# Designing a minibinder for a flatworm glucuronosyltransferase

The target is galactosylgalactosylxylosylprotein 3-beta-glucuronosyltransferase from Platyhelminthes.

Target sequence: MRNNEPYWWRPKGIAQRNLGLQWIRRTLVYGRDRGVLYIADDDNTYDIQLFEEIRSTKRVSTWPVAFAGELPWEGCVTSQKNRTSITRMWTAYKPDRPFPIDMAGFAVNTDLILKHIHANFDYNRPRGMQESQFLMDLGLRHWSEMEPKANGCQQILVWHTRTADPLLATWRRLESQGVLVPPMEDTV

Starting binder: MTLDFDIGSSKKSGKPIFVLVFSDDGEVLFFVDDKDPVKFKSLDDVIKFIKKHKLNWNIVIYR

Co-folded model of the target and the binder:
């Protein structure tokens, strides 16, 4: 066995993610099918605008995720001088990860998946390394190579929460923790 | 069209849902595992589908 973790403790969804990657590799044609992959989870909360934001991804894009990284949010930060370039990553969870992002916090152009046929997810990876190893297998070497979305990493479009009314619960939770999250444009 | 999964459902299975967004025609595909995807012509059609089928959803729709 290659993994020192107890057998009954395994990351969920590994086989399913690999099956979806297989579907992409057998169905799409490199250079012809201009798609961007996002792996959603049925227990997260999403602003539908996220799926529009990712459409322009050239290689790998990223954005902040609420309630991840042991913080009210984790992910990319950009400077006011250049909203297209990531200047640092913000997290309290294993901050030395090569790509300190949540699974909900990135999207991949499908040509990159077609080009790197060995990039996958693996039960044997250390905790917290599924995203980092996948992105490294896709040929990224540093988190600054990722393309910031969500208005230069300034907006939250996904919440790592299971509440039935996630927008209101998310806002109230962040306020109680002292984090100032701008109100979303809900109707305008 | 047939969906093998609930988009925006409050069901808590932890199952990953693959979302493909195409730039050429705005098409969006949703699928799980290696099953055939459900196709939508646009994100607006995804929203209409969720509302028409009265799905309990975790997707926040901008209004």
């Amino acid at each position: 066995m290659r993994n020192n973790e107890p057998y009954w403790w395994r990351p969920k969804g590994i086989a399913q993610r690999n099956l979806g990657l297989q579907w992409i590799r057998r169905t799409l044609v490199y250079g012809r099918d201009r798609g961007v992959l996002y792996i959603a989870d049925d227990d997260n909360t999403y602003d539908i605008q996220l799926f529009e934001e990712i459409r322009s991804t050239k290689r790998v894009s990223t954005w902040p995720v609420a309630f991840a990284g042991e913080l009210p949010w984790e992910g990319c930060v950009t400077s006011q001088k250049n909203r297209t370039s990531i200047t640092r990553m913000w997290t309290a969870y294993k901050p030395d990860r090569p790509f300190p992002i949540d699974m909900a916090g990135f999207a991949v152009n499908t040509d990159l998946i077609l080009k790197h046929i060995h990039a996958n997810f693996d039960y044997n990876r250390p905790r917290g390394m599924q995203e980092s190893q996948f992105l490294m297998d896709l040929g990224l070497r540093h988190w600054s190579e990722m393309e910031p979305k969500a208005n230069g990493c300034q907006q939250i479009l996904v919440w790592h929460t299971r509440t039935a009314d996630p927008l209101l619960a998310t806002w109230r939770r962040l306020e109680s923790q002292g984090v100032l999250v701008p109100p979303m444009e809900d109707t305008v | 069209m047939t969906l093998d999964f609930d988009i925006g459902s409050s069901k808590k299975s932890g199952k990953p849902i693959f979302v493909l967004v195409f730039s050429d025609d705005g098409e969006v595909l949703f699928f799980v595992d290696d099953k055939d995807p459900v196709k939508f012509k646009s994100l607006d059609d995804v929203i209409k589908f969720i509302k028409k089928h009265k799905l309990n959803w975790n997707i926040v729709i901008y209004r």

All structures here are computer models, and every effect on binding is predicted from them, not measured.

## The binder's first strand and surrounding loops

Q: Should we prioritize mutating the binder's Lys12 to Trp, Phe18 to Leu and Leu20 to Phe?

A: No, predicted binding falls sharply. Phe18 originally nestles among the target's Arg17, Gly20, Leu21, Ile24, Leu37 and Ile39, while Leu20 touches Ile24 and Leu37. The binder now shifts, pairing its Leu18 and Phe20 backbones with the target's Ala40 and Tyr38. Its Gly14 and Lys15 lose their hydrogen bonds to target Asp42, and Trp12 finds no steady partner.

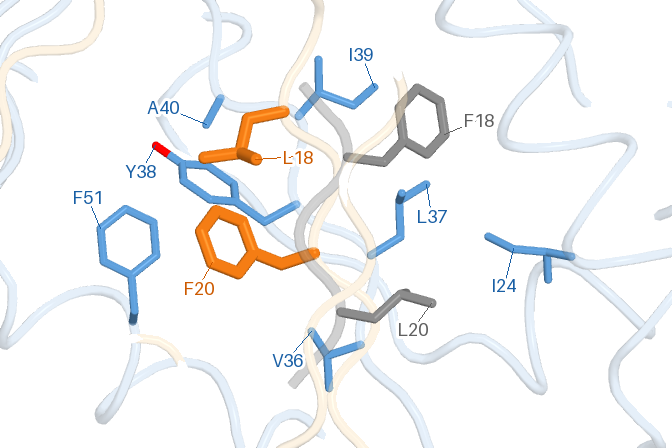
Phe18 to Leu and Leu20 to Phe near target Ile24, Leu37, Tyr38 and Ala40, with old side chains gray, new ones orange and target residues blue. Each close-up shows one of several predicted models, with close polar atoms joined by dashes; the text goes by what most predictions agree on, which may be fewer bonds.

Q: What's the verdict on binder Phe31 to Leu, Ile59 to Leu and Arg63 to Leu?

A: Unfavourable, with much weaker predicted binding. On the second strand, Phe31 covers the target's Gly20 and Trp23, but Leu keeps only Trp23. Loop residue 59 goes from resting on target Ile48 to grazing it, and position 63 has no steady contact either way. The pose shifts, suggesting that shape matters even among hydrophobic residues.

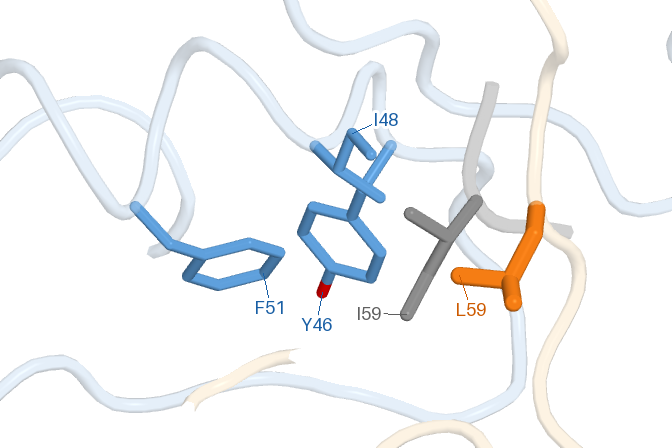
Ile59 to Leu beside target Tyr46, Ile48 and Phe51.

Q: Does changing Ser23 to Ala, Pro37 to Trp and Asn58 to Leu make the binder bind better?

A: No, it is predicted to bind far worse, with no reliable pose. In the current lead, still the starting design, Ser23 pairs with the backbone of target Arg34 and Pro37 rests on target Trp23. Asn58 hydrogen-bonds to the backbone of the target's Asp42 and Asn44, which a Leu side chain cannot do, though any of the mutations could be responsible.

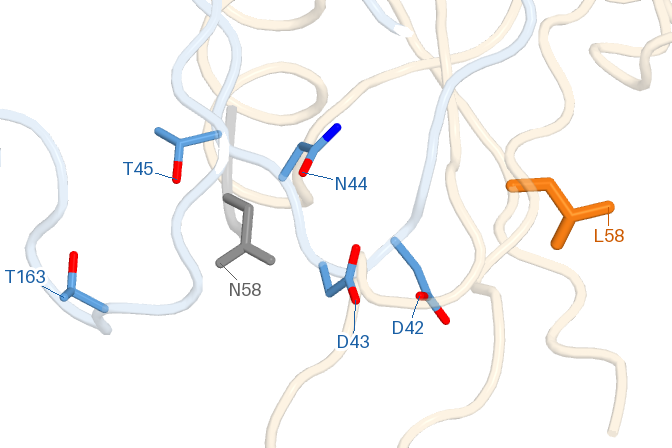
Asn58 to Leu, overlaid on the earlier pose, near target Asp42, Asn44 and Thr45.

Q: Is binder Val19 to Trp, Val21 to Lys and Asp34 to Gln worth prioritizing?

A: No, expected binding drops steeply and the placement becomes uncertain. Both valines pair with the target's strand and touch its Phe51, with Val21 also reaching Ile54 and Arg55. Bulk and charge may fit poorly in this largely hydrophobic seam. Asp34 normally sits against target Leu19.

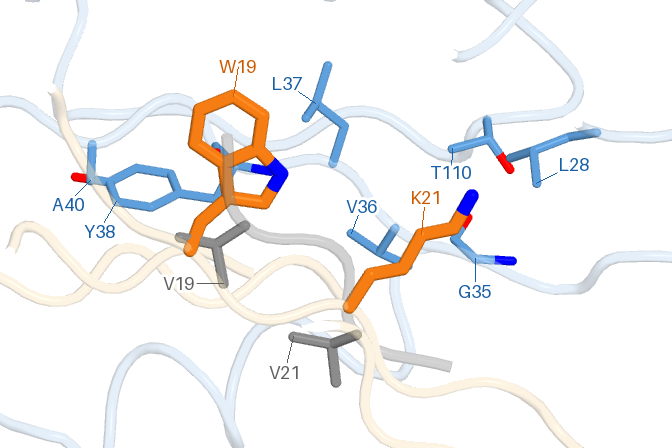
Val21 to Lys and Val19 to Trp, overlaid on the earlier pose, beside target Val36, Leu37 and Tyr38.

Q: How do we judge binder Phe18 to Glu, Val21 to Phe and Asn58 to Gln?

A: Unfavourably: modelled binding is far weaker, without a trustworthy pose. Glu would put a charge into Phe18's mostly nonpolar pocket, Phe might crowd Val21's site, and the longer Gln might misplace Asn58's hydrogen bonds. These possibilities cannot be separated.

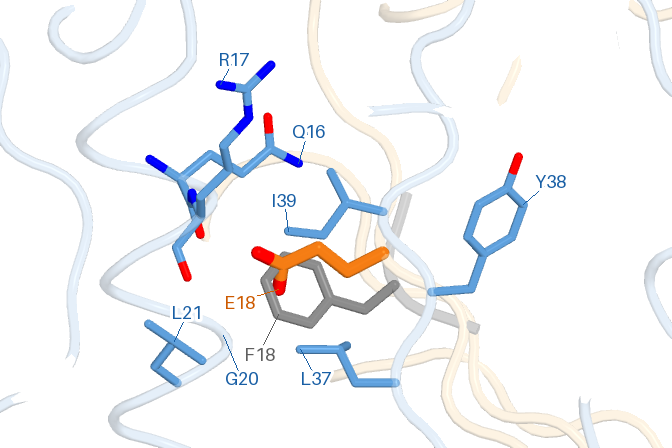
Phe18 to Glu among target Arg17, Gly20, Leu21, Leu37 and Ile39.

Q: Do Ile17 to Phe, Leu43 to Val and Tyr62 to Trp strengthen the binder's hold?

A: No, the predicted hold is much weaker, and no convincing complex emerges. Ile17 pairs with target Ala40 and touches Asp42, while Leu43, on the binder's helix, meets the target's Ile48, Phe51 and Glu52. Enlarging one and shortening the other may spoil the fit. Tyr62 only brushes the target to begin with.

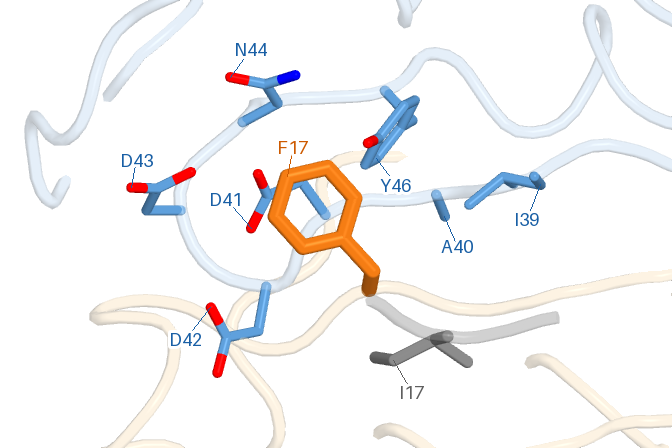
Ile17 to Phe, overlaid on the earlier pose, near target Ala40, Asp41 and Asp42.

## Facing the target's Trp23 helix and adjoining strand

Q: Should binder Ser9 to Tyr, Asp33 to Leu and Pro37 to Ile get priority?

A: No, computed binding falls a long way, and the binder has no dependable position. In the current lead, loop residues Asp33 and Pro37 lie against the target's Leu19 and Trp23, while Ser9 skims its Asp42. Asp and Pro often shape turns, so replacing them may disturb the loop.

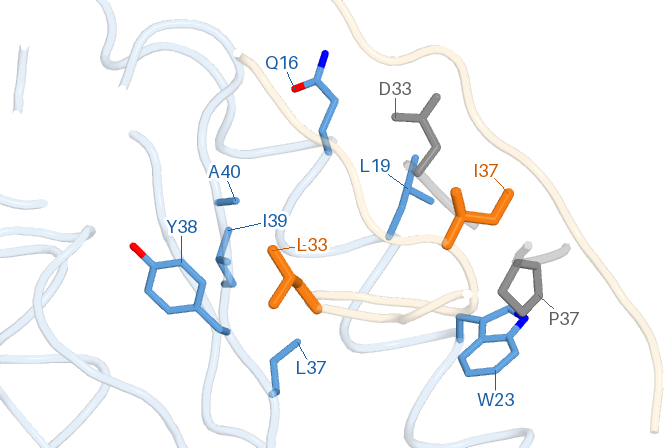
Asp33 to Leu and Pro37 to Ile, overlaid on the earlier pose, near target Leu19 and Trp23.

Q: What's the verdict on binder Val21 to Met, Asp33 to Met and Asp34 to Trp?

A: Unfavourable, with a large predicted loss. Met21 leaves the target's Phe51 patch for Trp23, Ile24, Leu28 and Val36. Met33 trades target Leu19 for Gln16, and Trp34 loses steady contact, including a hydrogen bond to target Arg26. The binder's Phe18 also lets go of target Leu21 and Ile24, so the new contacts apparently fail to repay the old.

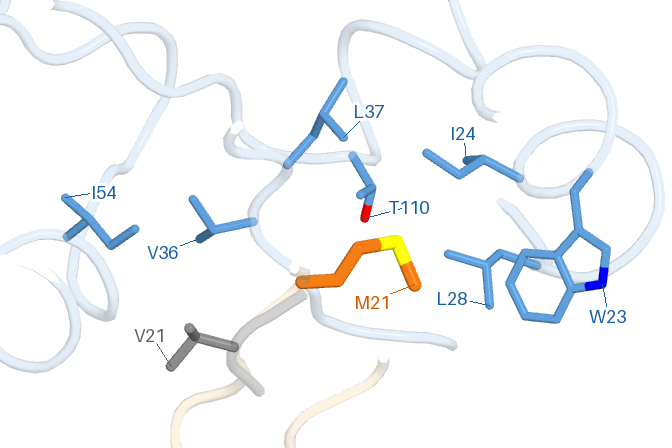
Val21 to Met near target Trp23, Ile24, Leu28 and Val36.

Q: Would binder Ile17 to Val, Phe18 to Trp and Asp33 to Tyr improve binding?

A: No, the prediction is far worse and the pose unresolved. Val shortens a side chain lying against target Asp42, and Tyr adds bulk beside target Leu19. Trp keeps position 18 aromatic but may not match its pocket.

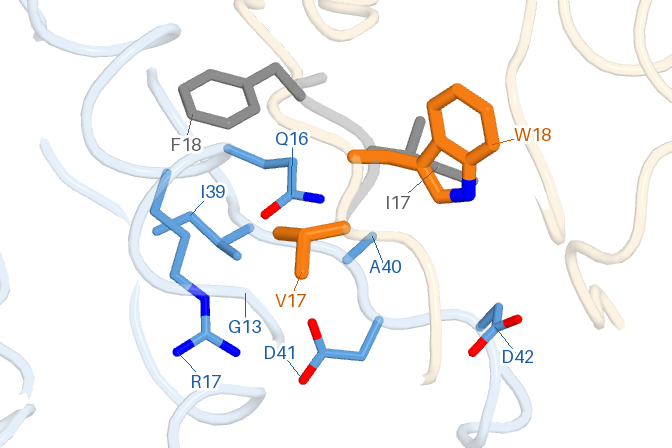
Phe18 to Trp and Ile17 to Val near target Arg17, Ile39, Ala40 and Asp42.

Q: Should we prioritize binder Ile17 to Glu, Phe18 to Gln and Val19 to Tyr?

A: No, predicted binding declines heavily, with no credible docking. Glu would sit near the target's like-charged Asp42, Gln removes the ring from Phe18's pocket, and Tyr needs more room beside target Phe51. Each could plausibly unsettle the strand pairing.

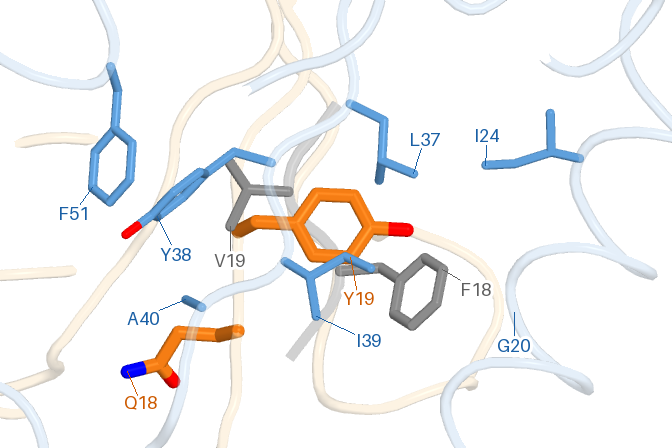
Phe18 to Gln and Val19 to Tyr, overlaid on the earlier pose, near target Leu37, Tyr38, Ile39 and Phe51.

Q: Where do we land on binder Gly14 to Asn, Pro16 to Gln and Val19 to Ile?

A: Favourable: predicted binding improves, and this becomes the current lead. Pro16 lies against the target's Gly13, Gln16 and Arg17. Its replacement has the backbone NH that proline lacks and hydrogen-bonds with target Asp42, taking over from binder residues 14 and 15. Asn14 has no steady contact, while Lys15 gains a salt bridge to target Asp41, despite approaching the like-charged Arg17.

The strand slides by about one residue, with Ile19 meeting the target's Arg17 and Ile39 instead of Phe51. The first step shows a similar slide, so the restored Asp42 bonds may be what matters here, although no mutation is tested alone.

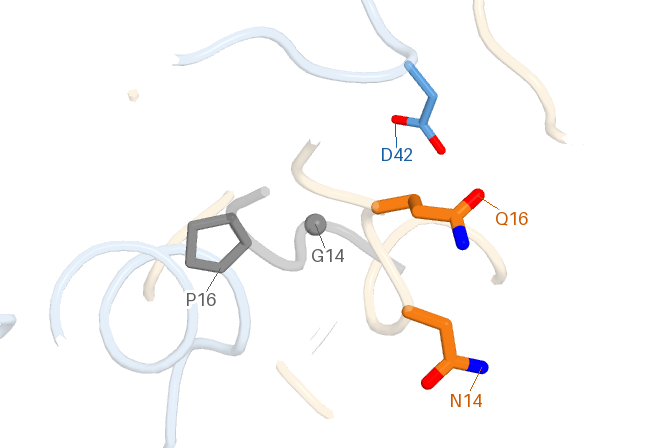
Pro16 to Gln and Gly14 to Asn near target Asp42, with the old binder overlaid on the new pose.

Q: Starting from this lead, do Gly8 to Ser, Phe31 to Val and Lys39 to Glu help the binder?

A: No, it is expected to bind far worse. Positions 8 and 39 have no steady target contact before or after, whereas Val31 loses Phe's contacts with target Gly20 and Trp23. As with Leu earlier, a smaller side chain probably covers this helix too poorly.

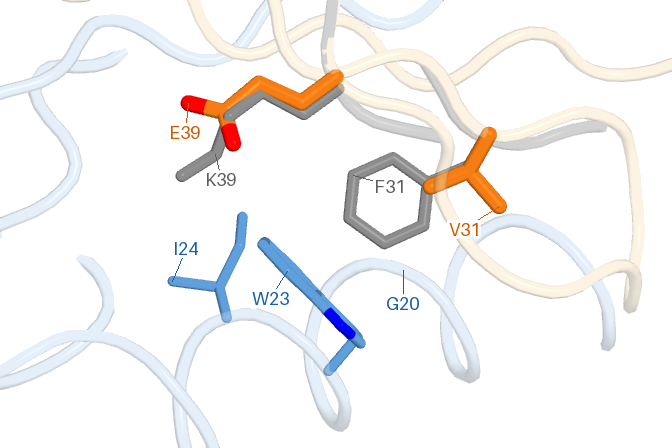
Phe31 to Val and Lys39 to Glu, with target Gly20, Trp23 and Ile24.

## The binder's termini, helix and strand tip

Q: Do binder Thr2 to Trp, Phe5 to Asp and Tyr62 to Arg deserve priority?

A: Not particularly; predicted binding is about unchanged, so the current lead stays. Positions 2 and 5 remain without steady contact. The pose shifts, and residue 62 exchanges target Trp159 for Asp47, perhaps an even trade.

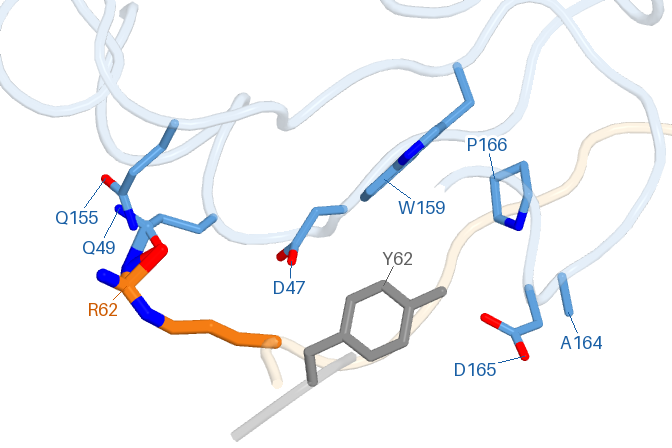
Tyr62 to Arg near target Asp47 and Trp159.

Q: What's the verdict on binder Thr2 to Tyr, Asp4 to Val and Phe5 to Ile?

A: Unfavourable, with much weaker modelled binding. None of these positions holds the target before or after. Binder Asp24 loses a backbone bond to target Arg34, but the contacts do not really explain so large a drop.

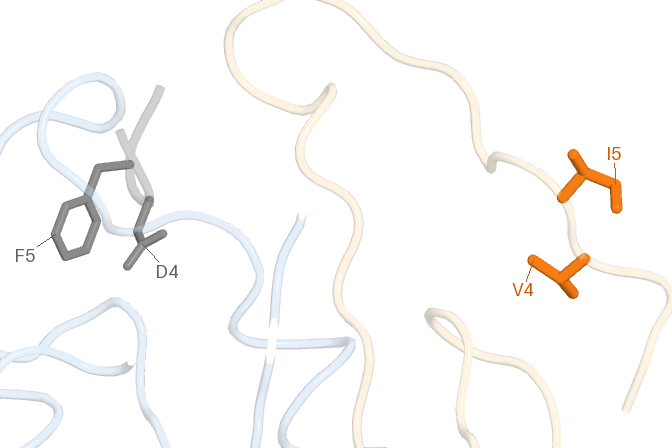
Phe5 to Ile and Asp4 to Val, with the old binder overlaid on the new pose and no target residue close enough to draw.

Q: Does the binder do better with Lys11 to Ile, Lys12 to Arg and Leu43 to Ile?

A: No, predicted binding stays about the same, and the current lead stands. Ile43 preserves Leu's hydrophobic contacts with target Ile48 and Phe51. Ile11 has no steady partner, and Arg12 only grazes the target's Lys12. Binder Asp24 swaps its backbone bond with target Arg34 for a salt bridge.

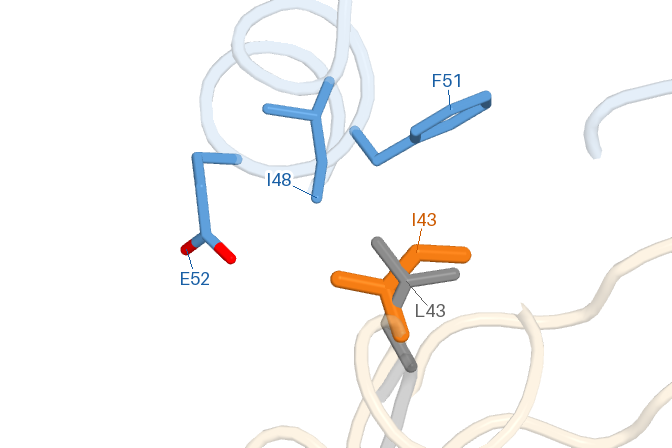
Leu43 to Ile beside target Ile48, Phe51 and Glu52.

Q: Should we prioritize binder Gly8 to Ser, Phe22 to Leu and Ser23 to Gly?

A: Yes, predicted binding rises, and these mutations are kept. Since the slide, residue 22 pairs with target Val36 and sits against Phe51, Ile54 and Arg55, and Leu retains all of this. Ser23 makes only glancing contacts, whereas Gly23 forms a backbone hydrogen bond to Arg55, perhaps helped by its flexibility. Binder Leu20 gains target Phe51, while Ser8 has no steady contact. The credit cannot be divided.

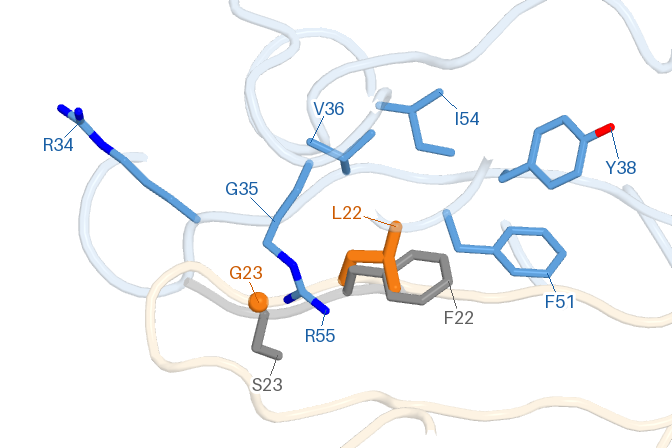
Phe22 to Leu and Ser23 to Gly near target Val36, Phe51, Ile54 and Arg55.

## What this target wants

The best design carries Gly8 to Ser, Gly14 to Asn, Pro16 to Gln, Val19 to Ile, Phe22 to Leu and Ser23 to Gly. It is predicted to bind better than the start, through a confidently modelled interface.

Final binder: MTLDFDISSSKKSNKQIFILVLGDDGEVLFFVDDKDPVKFKSLDDVIKFIKKHKLNWNIVIYR

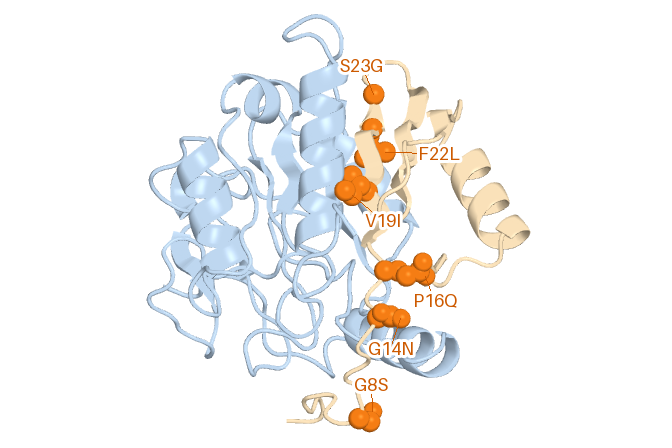
The whole final complex, with the target pale blue, the binder pale orange and side chains that differ from the start as orange spheres.

The predictions favor a binder that extends the target's sheet, pairing binder Phe18, Leu20 and Leu22 with target Ala40, Tyr38 and Val36. At one end, they favor a backbone free to bond with target Asp42, as at binder Gln16, and a positive Lys15 beside target Asp41 and Asp43. At the other, binder Gly23 bonds to target Arg55.

Moderately sized hydrophobic residues suit binder positions 19 to 22, and Leu or Ile suits position 43, against target Phe51. The models also favor keeping binder Phe31 and Pro37 on target Trp23, and Asn58, Ile59 and Val60 along the target's Thr45 to Ile48 stretch.

They argue against charge or large rings at binder positions 17, 19 and 21, against replacing Phe18 or Asn58, and against shrinking Phe31. Because the mutations come in groups, and mostly before the strand slides, these are cautions about combinations more than proven rules for single residues.